Client: A tyrosine next to a phenylalanine marks the site I want to understand, on a bacterial DUF2147 domain-containing protein.

The target is: MTINTFKCLLSFALLGAASCFAQMTPVGTWHTIDDNTGEAKAEIQIVDKGGVLSGRVVKSLRNDPNARKTCDDCKDDRKGQDIIGMEIIRGVKPEPLTEHLWAGGGKILDPENGKDYTVKMVPKEGGKKLQVRGYMGPFYRTQTWLRQP

My starting nanobody is: QVQLVETGGGLVQPGGSLRLSCTASGFTISDHQMNWVRQAPGKGLEWLSGIDGDEGIGYYADSVKGRFTISRDNAKNTLYLQMNSLQPDDTAVYFCAKHADSGSLIGMSPFDFAYWGQGTQVTVSS

Co-folded model of the target and the binder:
Amino acid sequence: MTINTFKCLLSFALLGAASCFAQMTPVGTWHTIDDNTGEAKAEIQIVDKGGVLSGRVVKSLRNDPNARKTCDDCKDDRKGQDIIGMEIIRGVKPEPLTEHLWAGGGKILDPENGKDYTVKMVPKEGGKKLQVRGYMGPFYRTQTWLRQP
Amino acid sequence: QVQLVETGGGLVQPGGSLRLSCTASGFTISDHQMNWVRQAPGKGLEWLSGIDGDEGIGYYADSVKGRFTISRDNAKNTLYLQMNSLQPDDTAVYFCAKHADSGSLIGMSPFDFAYWGQGTQVTVSS
Repeated sequence: MTINTFKCLLSFALLGAASCFAQMTPVGTWHTIDDNTGEAKAEIQIVDKGGVLSGRVVKSLRNDPNARKTCDDCKDDRKGQDIIGMEIIRGVKPEPLTEHLWAGGGKILDPENGKDYTVKMVPKEGGKKLQVRGYMGPFYRTQTWLRQP
Repeated sequence: QVQLVETGGGLVQPGGSLRLSCTASGFTISDHQMNWVRQAPGKGLEWLSGIDGDEGIGYYADSVKGRFTISRDNAKNTLYLQMNSLQPDDTAVYFCAKHADSGSLIGMSPFDFAYWGQGTQVTVSS
């Protein structure tokens, strides 16, 4: 009787701990955020495929009837493909010497202009936020994405 | 209403120093990447430096690395650029800038600025 009660409490505590630990990762579901209004623009899902992160556009959260539906300017296998469902994050890996940094030469595609950017990602605020930084040479732009349950 | 106001420009001798200020209103600068850019006579915009919206880590173009320092005072909602060892090639109008919301789902271009002030003139001349 005591063993079963201890297992239930331990299992609940382990789930809580695993939840908190898993939040310091880019893996998960995120909203990209309008810098000015704070409104969500897209939902992105990031998954771990054997130690390499992959991210896909799940849906658009904008009401824009003129928005592009396909990546007409893509240069690879994604040319002309639907933006919704597209893999836009590829090759992102944890940096072995820098805690909480994912990079490894990974790329993020902007499917609306067909350009790839070298990307670095840092989870923030206990994993509630993801700092996403895109590079073109030394020049960079940083966004903050918000985790979704 | 987003506003950015640059001050602190002027005429300096080669080797001199200036500190530029950019006071922001309508948003909290520590929540966003903030940037310094310049436009020299007859040239396009040149990105100089950025400071991120979290830990305040500064980044620099090679042309100014080691001479310029970006910083901010969050209590005053003010961005700074300390410029040392100024040379005639640094003559330009200097702007602080915030990236555009392009309306795109991702929008990663580091050159898409939506907000900047009227700029402040820096002239380095003997």

How do they meet?

Consultant: That tyrosine, target Y140, is surrounded by binder Q33, W47, Y59 and P110. The binder's CDR2 forms salt bridges to target R133 and K124, while its long CDR3 lies against the strands and loops, combining backbone hydrogen bonds with nonpolar packing. Numbering is sequential along each chain. All structures and binding effects here are computed, not measured.

Client: What happens with D52P+K98D+D101K+S109G in the nanobody?

Consultant: Predicted affinity falls, so the start remains the running best. The mutations remove the acids that pair binder D52 with target R133 and D101 with target K41, plus the lysine that bonds to target N36. No reliable complex emerges, and no single mutation can be blamed.

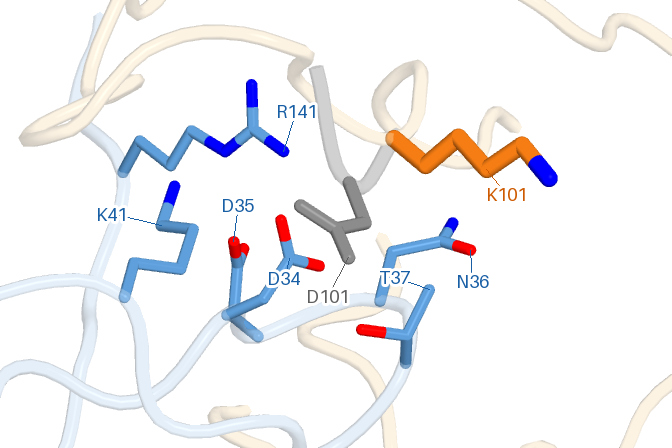
Binder D101K is shown near target D34, N36 and K41, with the old side chain gray, the new one orange and target residues blue. Here and below, any dashes link polar atoms that lie close in one sampled model; the text counts only contacts that most of the models share.

Client: And A100V alone?

Consultant: It is predicted to be neutral and is not kept. Alanine and valine both bond to target R141 through the backbone, which may explain why the extra bulk matters little.

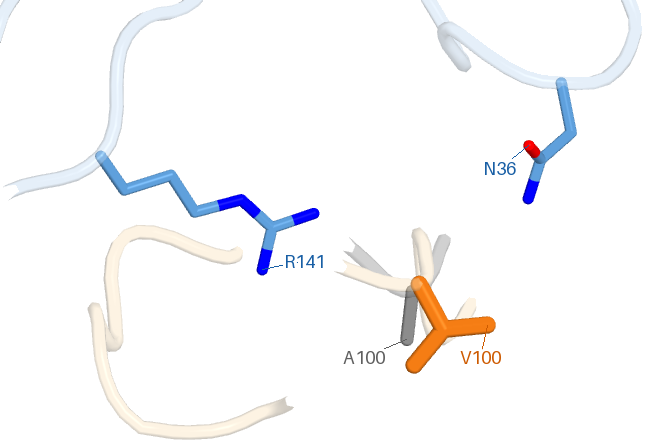
Binder A100V is shown beside target N36 and R141.

Client: What does G107H do?

Consultant: Predicted binding is about the same, so glycine stays. Its backbone bonds to target D110, R141 and Q143. Histidine retains the Q143 bond and rests against R141, perhaps making up in packing what it loses in hydrogen bonding.

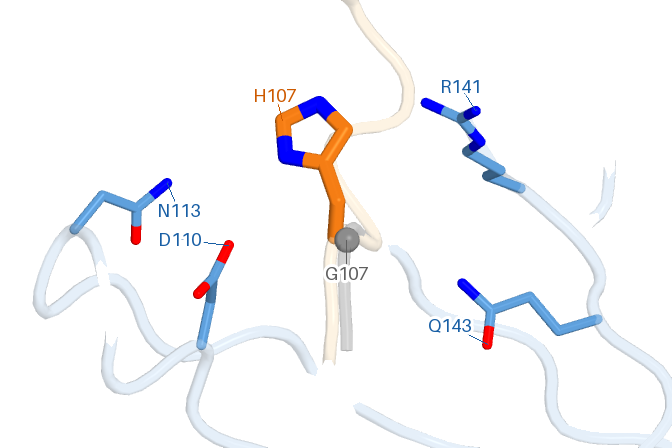
Binder G107H appears among target D110, R141 and Q143.

Client: How about H99R+D101G+M108I+F111L?

Consultant: That is expected to be a much weaker binder and is dropped. In the start, H99 touches target R141, D101 pairs with target K41, M108 lies against target Y117 and V132, and F111 meets target M136 and F139. The variant cannot be placed with confidence, so its new contacts are unknown.

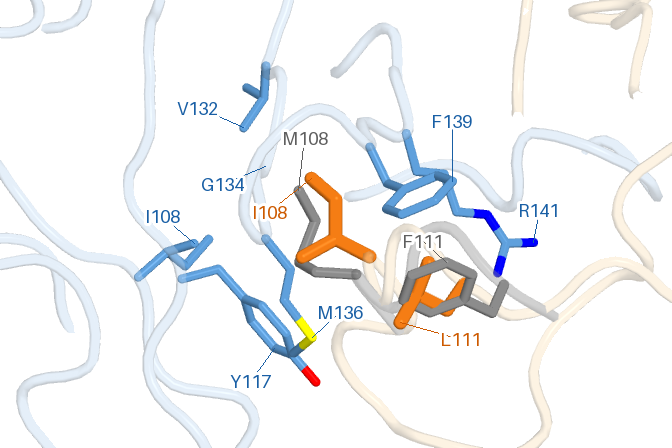
Binder M108I+F111L is shown with target Y117, V132, M136 and F139.

Client: What comes of L105T?

Consultant: Predicted affinity holds roughly level, and the start stands. Leucine packs against target A42, S60, R62 and E112. The smaller, polar threonine touches target V57 and P111 and adds a hydrogen bond to E112. Backbone bonds to target T32 and E112 survive, which probably cushions the swap.

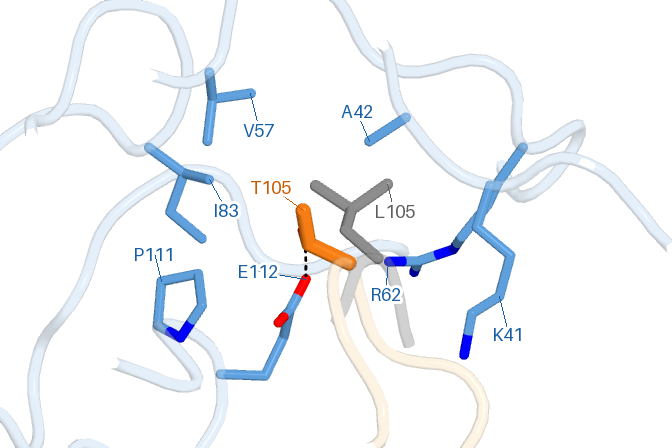
Binder L105T sits among target A42, V57, R62, P111 and E112.

Client: And next door, S104E?

Consultant: This too is predicted to be neutral and is left behind. Glutamate gives up serine's contact with target E112 but preserves the backbone bond to target K41, which needs no particular side-chain group.

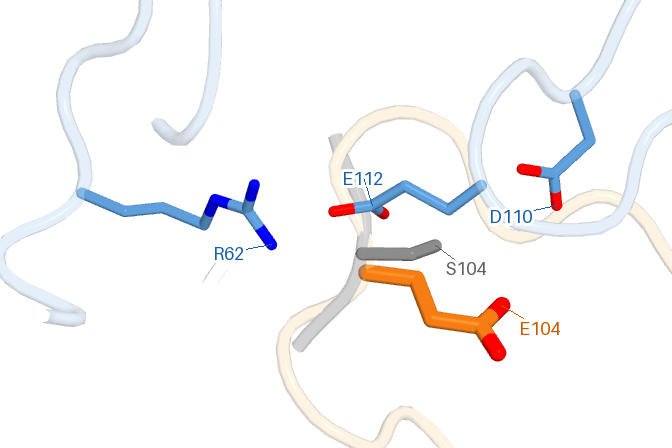
Binder S104E is drawn with target R62, D110 and E112.

Client: What about F111L by itself?

Consultant: It is predicted to be beneficial and becomes the running best. Leucine meets the same nonpolar target pair as phenylalanine, M136 and F139, so the local contacts do not explain the gain. The smaller side chain may let the loop resettle: binder H99 and A100 gain backbone bonds to target N36, although G107 loses its bond to target R141. The earlier set containing F111L thus hides a useful mutation.

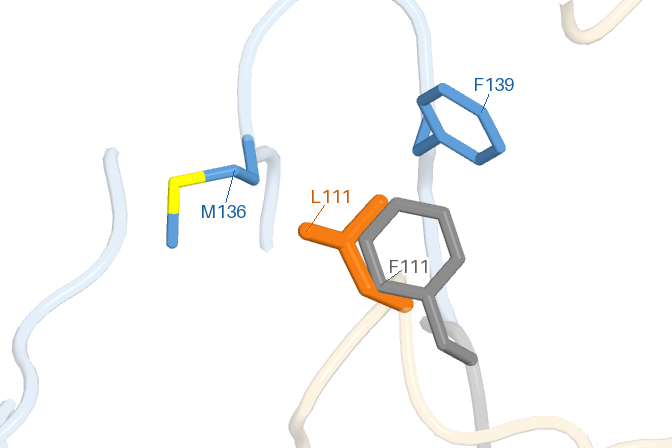
Binder F111L is shown against target M136 and F139.

Client: On that background, what does S109D do?

Consultant: Predicted affinity rises, and S109D joins F111L in the running best. Aspartate keeps serine's backbone bond to target R141, adds a salt bridge to target K115 and leans on target Y117. Giving that lysine an opposite charge is the likely benefit.

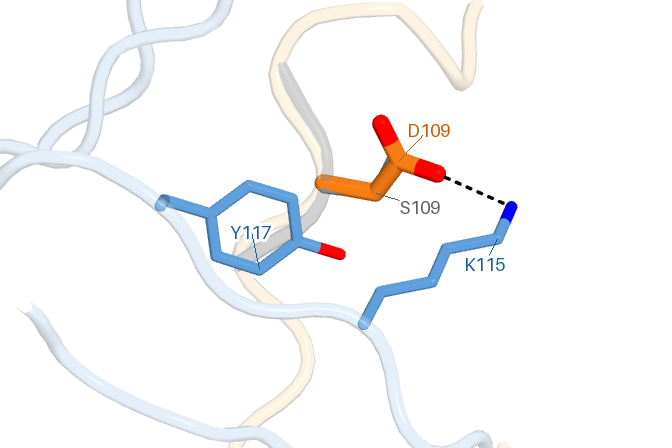
Binder S109D appears beside target K115 and Y117.

Client: How does D31K+I57T+G103D+I106L fare?

Consultant: Predicted binding is stronger, and all four are carried forward. Binder positions 31 and 57 make no lasting target contact before or after. G103 only grazes target R62 and E112, whereas D103 bonds to R62 through its backbone. At 106, leucine trades packing on target I88 for I108, keeping its contacts with target D110 and Q143. The round cannot separate their contributions.

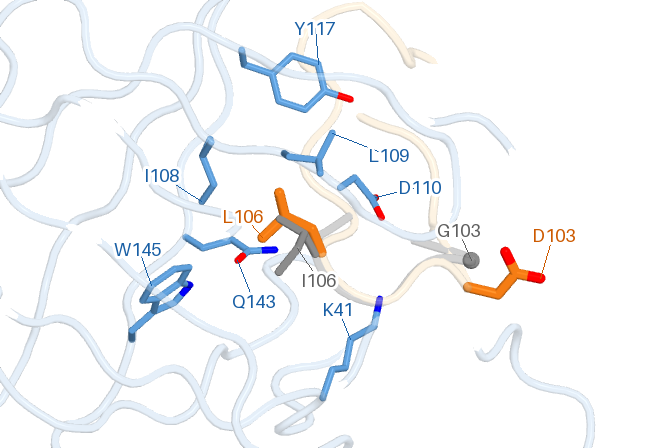
Binder I106L+G103D is shown with target K41, I108, D110 and Q143.

Client: And Q33D+E55D+M108L+L111E?

Consultant: The set is predicted to be deleterious, leaving the running best unchanged. Binder residue 33 shifts from target Y140 to T142, the shorter acid at 55 loses its salt bridge to target K124, and L108 lacks methionine's contacts with target Y117, V132 and R133. E111 still touches target M136 and F139, but puts a charge against nonpolar groups. Any of these could contribute.

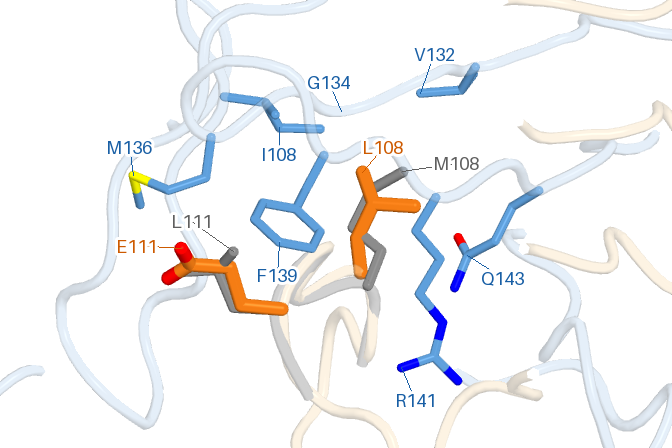
Binder M108L+L111E is drawn with target V132, G134, M136, F139 and R141.

Client: What follows from S104H+G107D+P110N+F113L?

Consultant: Predicted affinity falls sharply, so none is kept. Binder H104 adds packing and L113 still meets target F139. D107 trades glycine's bond to target D110 for a salt bridge to target K41, but sits near the like-charged target D35. Binder P110 nestles among target Y117, Y135, M136, F139, Y140 and R141, while asparagine reaches only R141. Losing that largely aromatic packing is a plausible main cost.

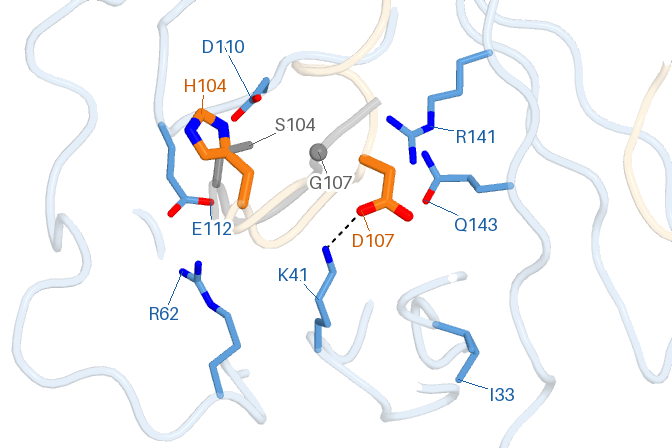
Binder S104H+G107D appears with target K41, D110, E112 and R141.

Client: What about D101K on its own?

Consultant: Predicted binding hardly changes, and aspartate stays. In the running best, D101 bonds to target N36, and lysine instead lies along target N36 and T37. That does not clear D101K in the first round, where the aspartate has a salt bridge to target K41 to lose.

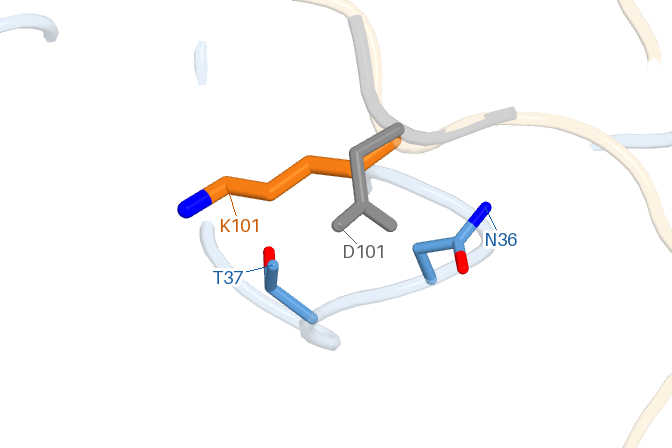
Binder D101K is shown next to target N36 and T37.

Client: How does Q33F+D52Q+G107R+P110N turn out?

Consultant: It is expected to be a far weaker binder and is set aside. Binder Q33, D52 and P110 all engage target Y140, D52 also pairs with target R133, and G107 bonds to target D110. Disturbing them together may be too much, but the modelled complex is too uncertain to show what replaces those contacts.

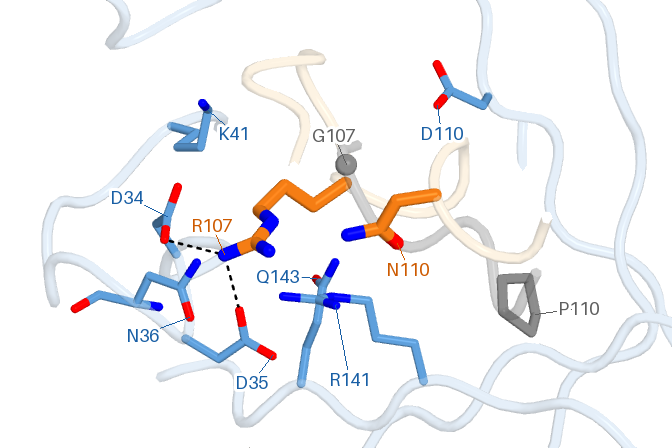
Binder G107R+P110N is drawn with target D34, K41, D110 and R141.

Client: And Y59N+D103N+S104G+G107N?

Consultant: Predicted binding is weaker, so the running best stands. Binder N59 still touches target Y140 but loses tyrosine's hydrogen bond and packing with target R133. N103 keeps the backbone bond to target R62. G104 gives up serine's bonds to target K41 and D110, and N107 bonds to target D34 and Q143 instead of D110. The losses around R133 and D110 are plausible causes, though neither is isolated.

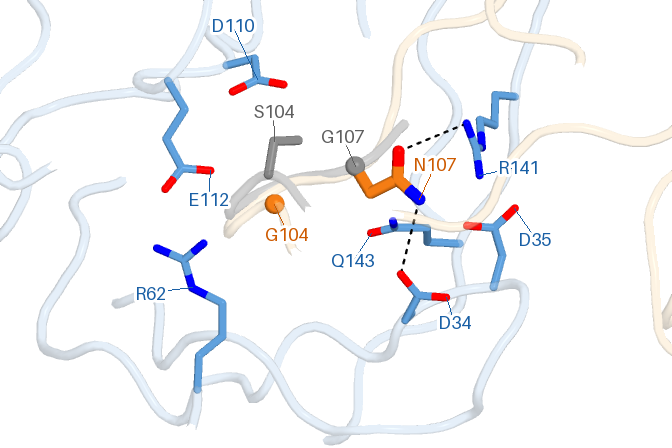
Binder G107N+S104G appears with target D34, R62, D110 and Q143.

Client: What does K98V+D101L+S104I+P110K do?

Consultant: It is predicted to be strongly deleterious and is not kept. Nonpolar side chains cannot make the hydrogen bonds from binder K98 and D101 to target N36, or from S104 to target D110, and lysine seems ill suited to proline's aromatic surroundings. With no dependable placement for the variant, this is inference from the old contacts.

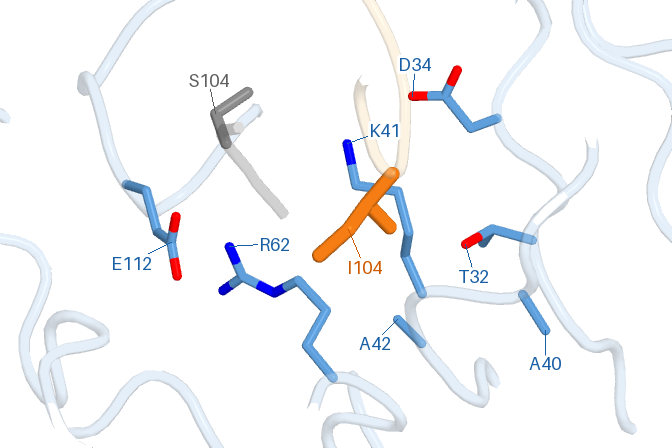
Binder S104I is laid onto the earlier design's pose, near target K41, A42, R62 and E112.

Client: Which design ranks highest overall?

Consultant: The one carrying D31K+I57T+G103D+I106L+S109D+F111L. Its interface is confidently modelled, and its predicted binding is far stronger than the start's.

Its sequence is: QVQLVETGGGLVQPGGSLRLSCTASGFTISKHQMNWVRQAPGKGLEWLSGIDGDEGTGYYADSVKGRFTISRDNAKNTLYLQMNSLQPDDTAVYFCAKHADSDSLLGMDPLDFAYWGQGTQVTVSS

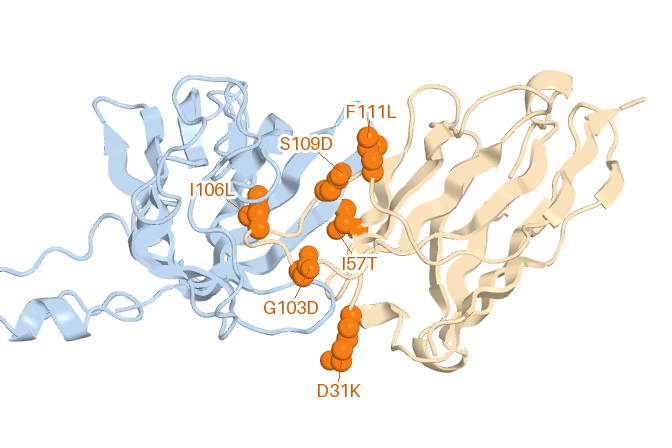
The whole final complex shows the target in pale blue and the binder in pale orange, with side chains that differ from the start as orange spheres.

Client: So what does this target want from a binder?

Consultant: The predictions favor a CDR3 that combines backbone hydrogen bonds with nonpolar packing from L105, L106, M108 and P110. The clearest preferences, each seen alone, are aspartate at 109 facing target K115 and leucine over phenylalanine at 111, against target M136 and F139. Combined mutations suggest keeping binder Q33, D52 and Y59 around target Y140 and R133, a long acid at 55 for target K124, and polar groups facing target N36.

The single swaps at binder 100, 101, 104, 105 and 107 make little predicted difference. The predictions argue against stripping several polar contacts at once, putting charge against target M136 and F139, and above all replacing binder P110. Although that proline never changes alone, every variant lacking it is predicted to bind far more weakly.